# Side-chain recognition between a minibinder and an RloB domain

The target is an RloB domain-containing protein from Treponema.

Target sequence: MRERRNIKYFFAVEGETEILYFQHLKKLISAEETRIANPIIRAEKLSPSKFAKKLPLVYSCVITAVFDVEDNNTEYKARFENILKEMHAAGKSGKSIKYELGYSNIDFELWIILHKKNLFSSIGSKKQYLSYINNLFNTNFEGLKEYKEENNFSRILSQITLNDVKNAVKGAELIMKQRHAESTPLKSYGYEWFDKNPSLSIHIAVNKILCECGI

Starting minibinder: MSLWSAIRRKRPSERPRYRAVLSAAESMRRLSRSRRRAYSSRILRAIRYDDYDLARSLAADIELEALARRRR

This is the structural model for those sequences.
Amino acid sequence: MRERRNIKYFFAVEGETEILYFQHLKKLISAEETRIANPIIRAEKLSPSKFAKKLPLVYSCVITAVFDVEDNNTEYKARFENILKEMHAAGKSGKSIKYELGYSNIDFELWIILHKKNLFSSIGSKKQYLSYINNLFNTNFEGLKEYKEENNFSRILSQITLNDVKNAVKGAELIMKQRHAESTPLKSYGYEWFDKNPSLSIHIAVNKILCECGI
Amino acid sequence: MSLWSAIRRKRPSERPRYRAVLSAAESMRRLSRSRRRAYSSRILRAIRYDDYDLARSLAADIELEALARRRR
Repeated sequence: MRERRNIKYFFAVEGETEILYFQHLKKLISAEETRIANPIIRAEKLSPSKFAKKLPLVYSCVITAVFDVEDNNTEYKARFENILKEMHAAGKSGKSIKYELGYSNIDFELWIILHKKNLFSSIGSKKQYLSYINNLFNTNFEGLKEYKEENNFSRILSQITLNDVKNAVKGAELIMKQRHAESTPLKSYGYEWFDKNPSLSIHIAVNKILCECGI
Repeated sequence: MSLWSAIRRKRPSERPRYRAVLSAAESMRRLSRSRRRAYSSRILRAIRYDDYDLARSLAADIELEALARRRR
């Protein structure tokens, strides 16, 4: 038996699909004989600061906030910036916890689609995401509520390989290269992001896990 | 479902990997009911997905929290 170090990764997420995704990612990496570390991934349906309060006081770690932009109107932009404001404030109150951003614009489903297809055009609606998912994963969900049911989303995840994860990282990097070539990112409370969809940063955290585990 | 019965459903060769979880289950008696439920929910999920590393990490967190509750 070869001993590998354990690396802990913390994700504050909005929903169960994110939790299930990270459980699958852990499973994919753990099956790789060539990995140089074992990931321990804690994804919690909590705000980042609330997640930090549930950790033992001695913890020093990074918490990645996985949040959707959802829309580019004034109301949703203000909601997203309030999340960033709270993360910034929490980071100033404790030196031992750092808060990083792992957003998806419009939604986390962008990240899921990238596992099977590059996607550069703006997405007009969540219904368009579902159409892509049904086609790419050979499903026939009538709505996002059905898609998000644990058994149904697990069927999606079962079709995602570790190579698909690597491709999703590359596809996300291409999206962000295009966004940076077109404009300067917004800066809100020390966090950079784009309000133009598609855009995302969740791939940075996922790629960090891949690289640190020798994938 | 209890942590014990979830682990018992695993193959006998896999059960020792959850030893720390069984030990932490005793220490959970020192936690509030809501904390016990939160930990149990997360550990049961980890066990269901054969994520024994996460289960062990959660067990260690229980021990730390239980120890902190013994202090004044």

All structures and binding effects described here were predicted by computation; none were measured.

## Contacts along helices 3 and 4

Introducing aspartate in place of the binder's Ser57 gave no shift in predicted binding. The new helix 4 side chain kept serine's contact with target Ile40 and added salt bridges to target Lys8 and Arg42, but binder Leu58 lost its packing against that arginine. Gain and loss may have cancelled, and the starting design remained the current lead.

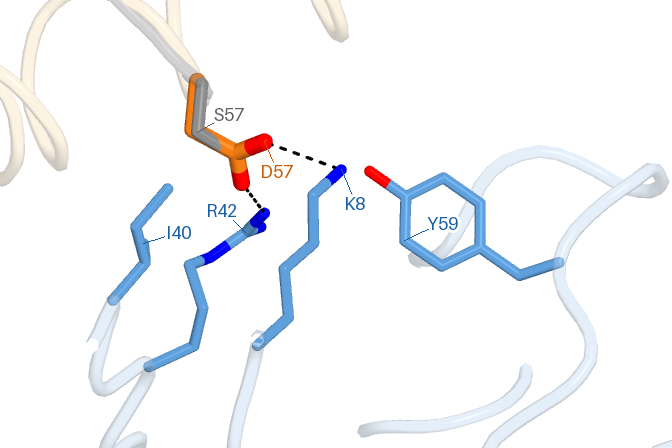
Aspartate (orange) in place of Ser57 (gray), with target Lys8, Ile40, Arg42 and Tyr59 in blue. Each close-up shows one of several predicted models, with close polar atoms joined by dashes; the discussion ignores those that don't recur across predictions.

The outcome of methionine in place of Arg35 and glutamate in place of Leu64 was a greatly destabilized modelled complex, with no reliable binding arrangement. On helix 3, Arg35 had sat near the like charge of target Lys54; on helix 4, Leu64 had rested on target Pro56. Putting a charge at that nonpolar contact may have outweighed any relief from repulsion.

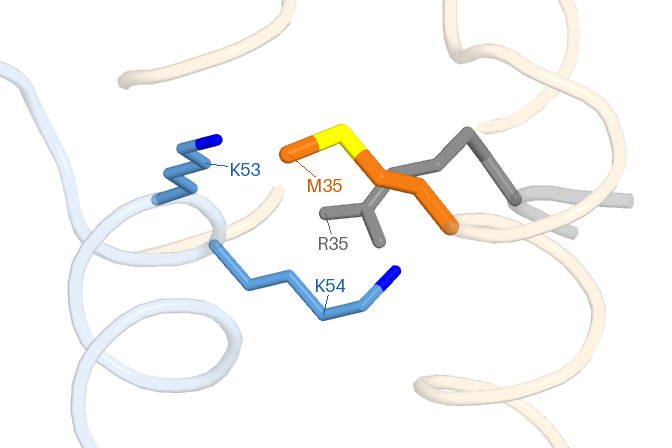
Methionine in place of Arg35, with target Lys53 and Lys54.

With glycine in place of the binder's Arg42 and glutamate in place of Asp61, predicted association deteriorated sharply, and the binder could not be placed with confidence. The arginine, on helix 3, had paired with target Glu44. Asp61, on helix 4, had bridged to target Arg42, touched Pro56 and hydrogen-bonded to Tyr59. Glycine can loosen a helix and glutamate may have overreached, but their effects were not separated.

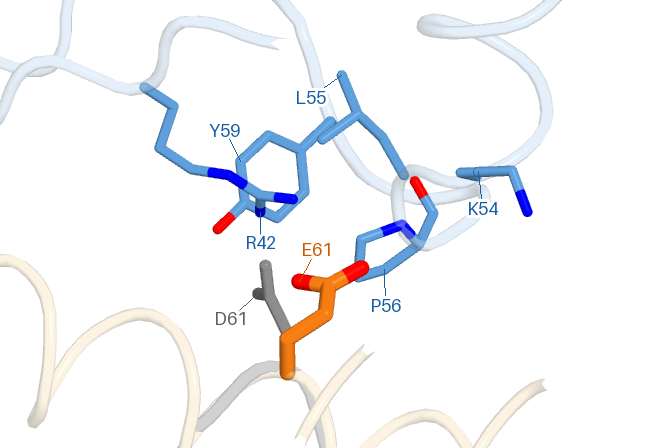
Glutamate in place of Asp61, laid onto the earlier pose, with target Arg42, Pro56 and Tyr59.

Owing to alanine in place of Arg48 and glycine in place of Tyr49, the predicted complex weakened greatly and had no dependable geometry. Both helix 3 residues had engaged target Glu150, by a salt bridge and a hydrogen bond respectively, and the tyrosine had also lain against target Gln23. The small replacements could supply neither polar group.

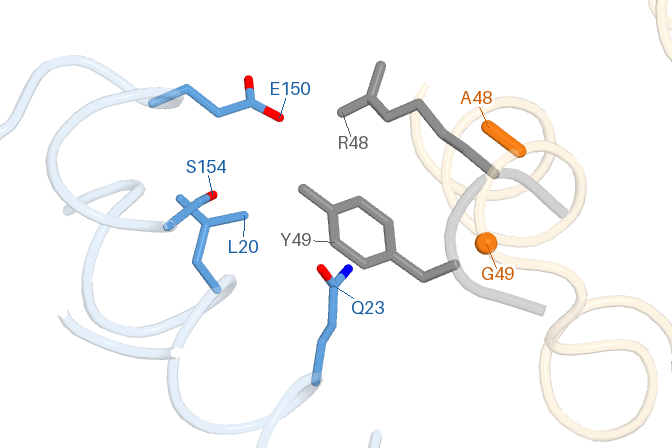
Alanine and glycine in place of Arg48 and Tyr49, with target Leu20, Gln23 and Glu150.

## Around target Lys54 and Glu44

Introducing serine in place of Ala38 and arginine in place of Leu67 improved predicted binding, and this mutant became the current lead. Neither original residue had held a steady contact. Ser38, on helix 3, only grazed target Lys54, and Arg67, on helix 4, found no lasting partner, although binder Leu64 gained a contact with target Val58. These small changes did not clearly explain the gain.

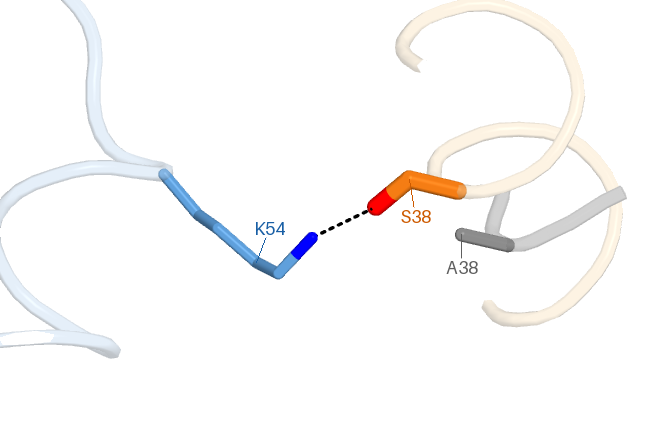
Serine in place of Ala38, with target Lys54.

Serine in place of the binder's Arg42, with lysine in place of Arg48, stabilized the modelled complex, and both were carried forward. In the current lead, the arginine at 42 had paired with target Glu44 but also lain near the positive target residues Arg42 and Lys54. Serine hydrogen-bonded to Glu44 without that repulsion, a plausible source of the gain, while Lys48 preserved the bridge to target Glu150.

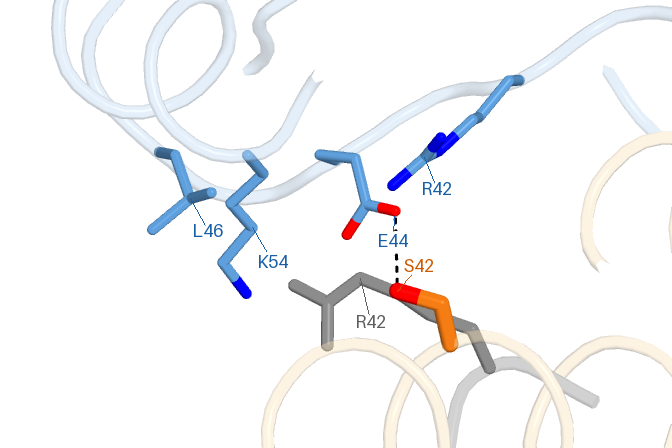
Serine in place of binder Arg42, with target Arg42, Glu44, Leu46 and Lys54.

With leucine in place of Ser42, predicted association improved, making this mutant the current lead. Leucine traded the hydrogen bond to target Glu44 for packing against it, and two hydrogen bonds appeared: binder Ser38 to target Lys54, and binder Arg45 to target Gln23. An uncharged, helix-favoring side chain may have seated helix 3 better.

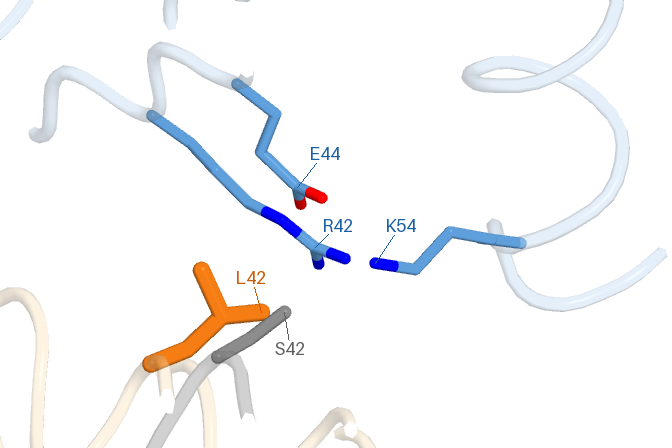
Leucine in place of Ser42, with target Arg42, Glu44 and Lys54.

Owing to phenylalanine in place of Leu42 and tyrosine in place of Leu54, the computed complex weakened markedly. Phenylalanine reached beyond target Glu44 to Leu46, Phe51 and Lys54, while the tyrosine, on helix 4, left target Ile40 and hydrogen-bonded to Glu44. The binder shifted, making other contacts but losing the hydrogen bonds from Ser38 to target Lys54 and from Arg45 to target Gln23. The rings seemed to add contacts at the expense of fit.

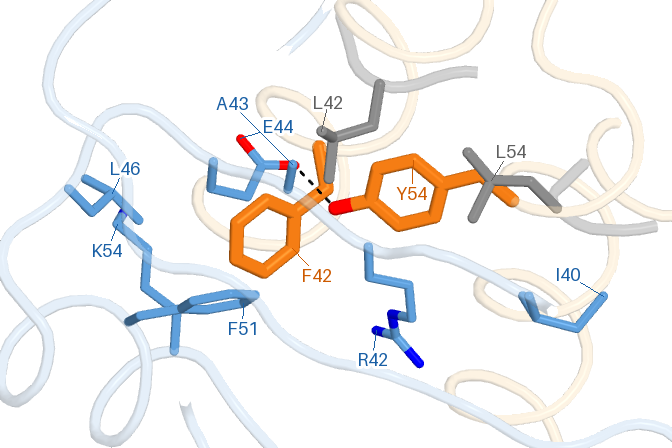
Phenylalanine and tyrosine in place of Leu42 and Leu54, with target Ile40, Arg42, Glu44, Leu46, Phe51 and Lys54.

## Around target Lys26 and Ile40

Introducing asparagine in place of Asp51 and proline in place of Leu64 brought a decline in predicted binding. Asp51, in the loop between helices 3 and 4, had formed a salt bridge with target Lys26, which the neutral asparagine merely brushed. Proline, a helix breaker, gave up the contact with target Pro56. Either loss could have contributed.

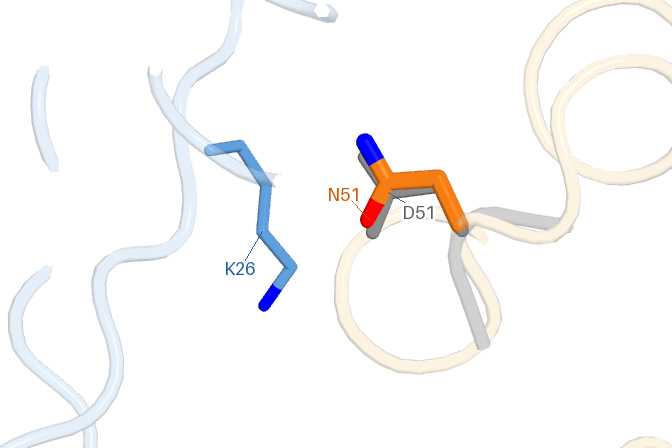
Asparagine in place of Asp51, with target Lys26.

The outcome of serine in place of Leu42 and aspartate in place of Ser57 was a less stable predicted complex. Asp57 turned a hydrogen bond with target Lys8 into a salt bridge, while Ser42 again hydrogen-bonded to target Glu44 and binder Arg45 released target Gln23. The earlier single mutants pointed to the loss of leucine as the likelier cause.

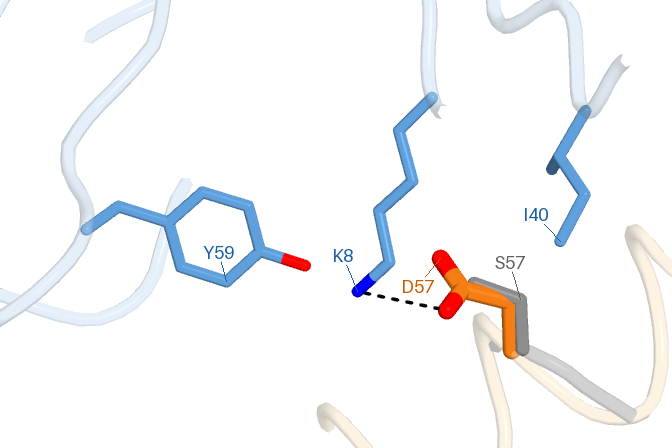
Aspartate in place of Ser57, with target Lys8, Ile40 and Tyr59.

With serine in place of Arg45 and glutamine in place of Leu54, modelled association deteriorated severely, leaving no credible docked structure. From helix 3, Arg45 had spanned target Glu16, Ile19 and Gln23, while Leu54 had covered target Ile40 and Arg42. Serine was probably too short for the first role, and glutamine may have been too polar for the second.

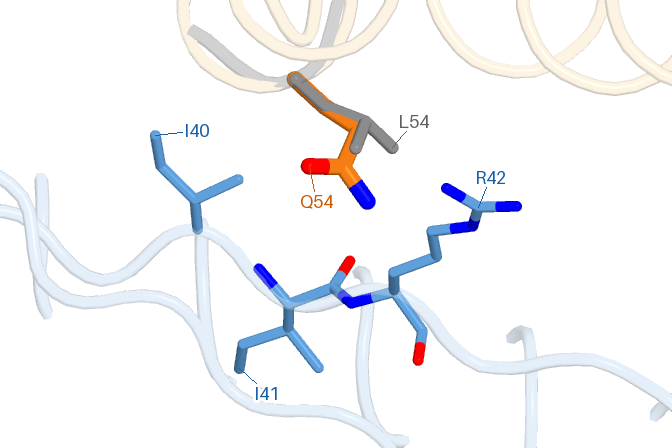
Glutamine in place of Leu54, laid onto the earlier pose, with target Ile40, Ile41 and Arg42.

Owing to arginine in place of Lys48 and aspartate in place of Leu54, the predicted complex weakened greatly. Arg48 kept the bridge to target Glu150, and Asp54 gained one to target Arg42, but binder Ser38, Arg45 and Tyr49 each lost a hydrogen bond. Since earlier leads had tolerated Arg48, the likelier cost was a carboxylate pressed against the target's nonpolar Ile40.

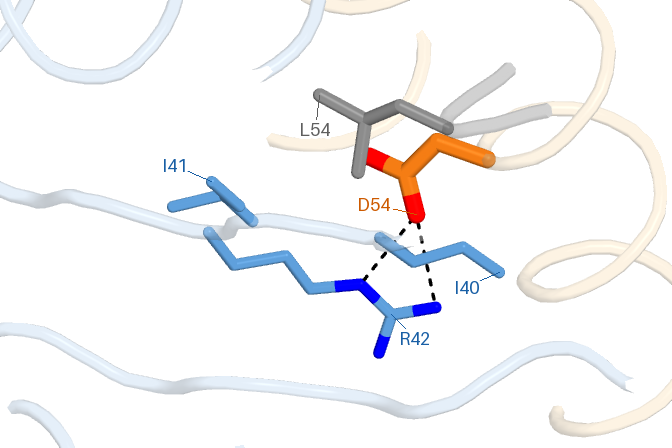
Aspartate in place of Leu54, with target Ile40, Ile41 and Arg42.

Introducing isoleucine in place of Lys48 and glutamate in place of Asp53 left predicted binding about the same, and the current lead stood. Glu53, on helix 4, preserved the bridge to target Lys26 and the contact with Ile40. Ile48 had no steady partner, and binder Tyr49 let go of target Leu20 and Glu150, suggesting that the links to Glu150 were dispensable here.

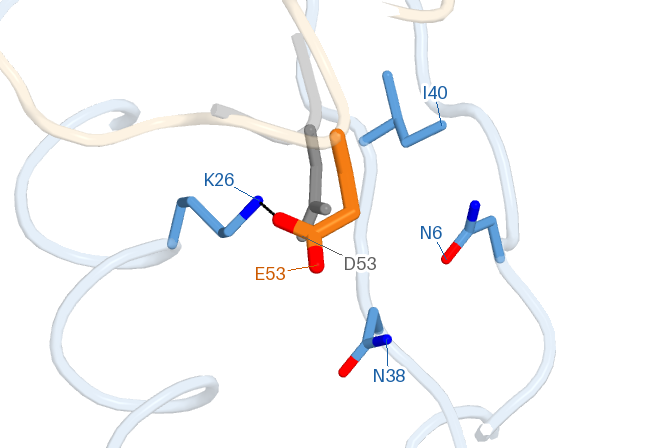
Glutamate in place of Asp53, with target Lys26, Asn38 and Ile40.

Serine in place of Asp51 strongly destabilized the computed complex. The loop residue lost both its packing and its salt bridge with target Lys26, and binder Arg45 lost its hydrogen bond to target Gln23. As a lone mutation, it tied the loss to position 51, probably through the missing charge pair. Why the earlier mutant with Asn51 and Pro64 suffered less was unclear.

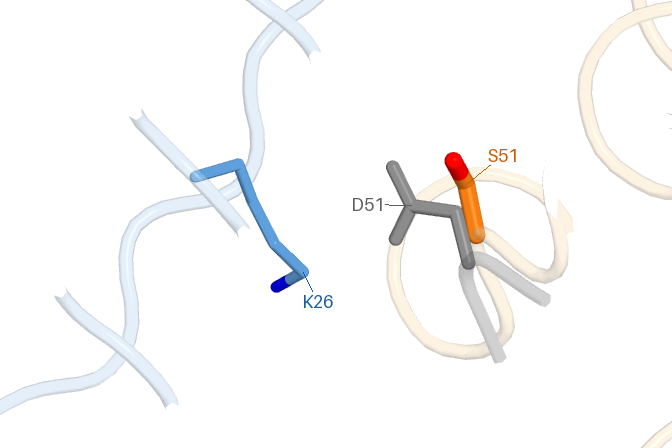
Serine in place of Asp51, with target Lys26.

## Around target Arg42, Pro56 and Tyr59

With histidine in place of Tyr49 and tryptophan in place of Asp61, predicted association fell steeply, and no trustworthy pose emerged. Tyr49 had lain across target Leu20 and Gln23 and reached Glu150, a span histidine would struggle to match. Tryptophan put a bulky, uncharged ring where a compact carboxylate had engaged target Arg42 and Tyr59.

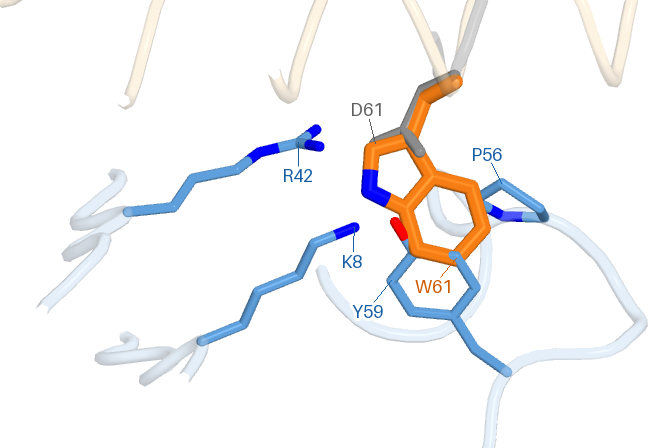
Tryptophan in place of Asp61, laid onto the earlier pose, with target Lys8, Arg42, Pro56 and Tyr59.

Owing to asparagine in place of Asp53 and histidine in place of Asp61, the modelled complex weakened drastically, and the binder's position became uncertain. The aspartates had paired with target Lys26 and Arg42, respectively. Removing both negative charges probably left helix 4 poorly matched to this basic surface.

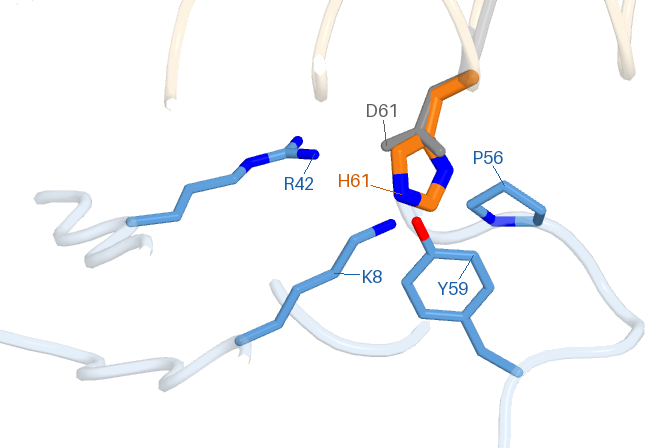
Histidine in place of Asp61, laid onto the earlier pose, with target Lys8, Arg42, Pro56 and Tyr59.

Introducing glutamine in place of Leu58 reduced predicted binding. The helix 4 glutamine still lay against target Arg42 and added a hydrogen bond to it, while binder Leu42 moved from target Glu44 to that same arginine. Nonpolar contact with the arginine apparently served better than an extra polar bond.

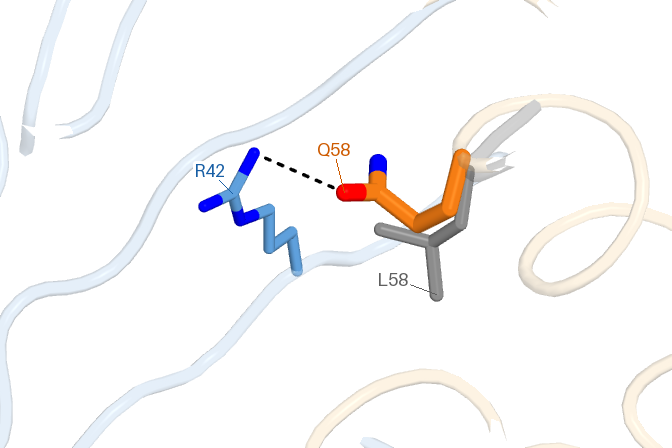
Glutamine in place of Leu58, with target Arg42.

The outcome of serine in place of Leu42 and alanine in place of Leu64 was a much less stable predicted complex. Ser42 hydrogen-bonded to target Arg42 and Glu44, but Ala64 made no steady contact with target Pro56, and binder Ser38 and Arg45 lost their hydrogen bonds to target Lys54 and Gln23. Trimming both leucines probably sacrificed more packing than polar bonds could repay.

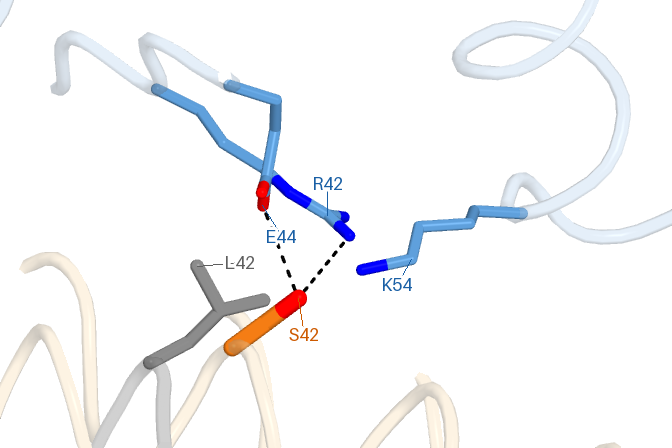
Serine in place of Leu42, with target Arg42, Glu44 and Lys54.

## What the target favored

The best design overall carried Ser38, Leu42, Lys48 and Arg67. It had a confidently modelled interface and was predicted to bind far better than the starting design.

Final sequence: MSLWSAIRRKRPSERPRYRAVLSAAESMRRLSRSRRRSYSSLILRAIKYDDYDLARSLAADIELEARARRRR

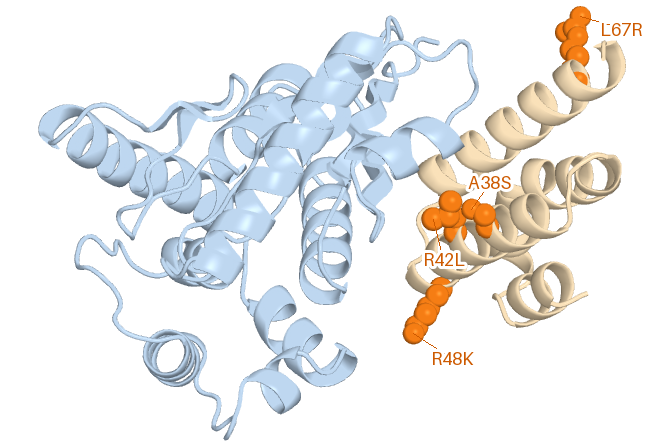
The whole final complex, with the target in pale blue, the binder in pale orange and side chains that differ from the start as orange spheres.

Single mutants gave the clearest guidance. The predictions favored binder Asp51 opposite target Lys26, Leu42 against target Glu44, and Leu58 against target Arg42.

Paired mutations supported the rest less directly. On helix 3, the predictions favored long, positive Arg45 reaching target Glu16 and Gln23, and aromatic Tyr49 over target Leu20 and Gln23. On helix 4, they favored an acid at 53 for target Lys26, aspartate at 61 for target Arg42 and Tyr59, and leucines at 54 and 64 for target Ile40 and Pro56. Binder positions 48 and 57 were more forgiving.

The predictions argued against removing the acids at 51, 53 and 61, making the interface leucines small or polar, and crowding positions 42 and 54 with aromatic rings. An added salt bridge or hydrogen bond did not improve predicted binding when it came at the cost of existing packing.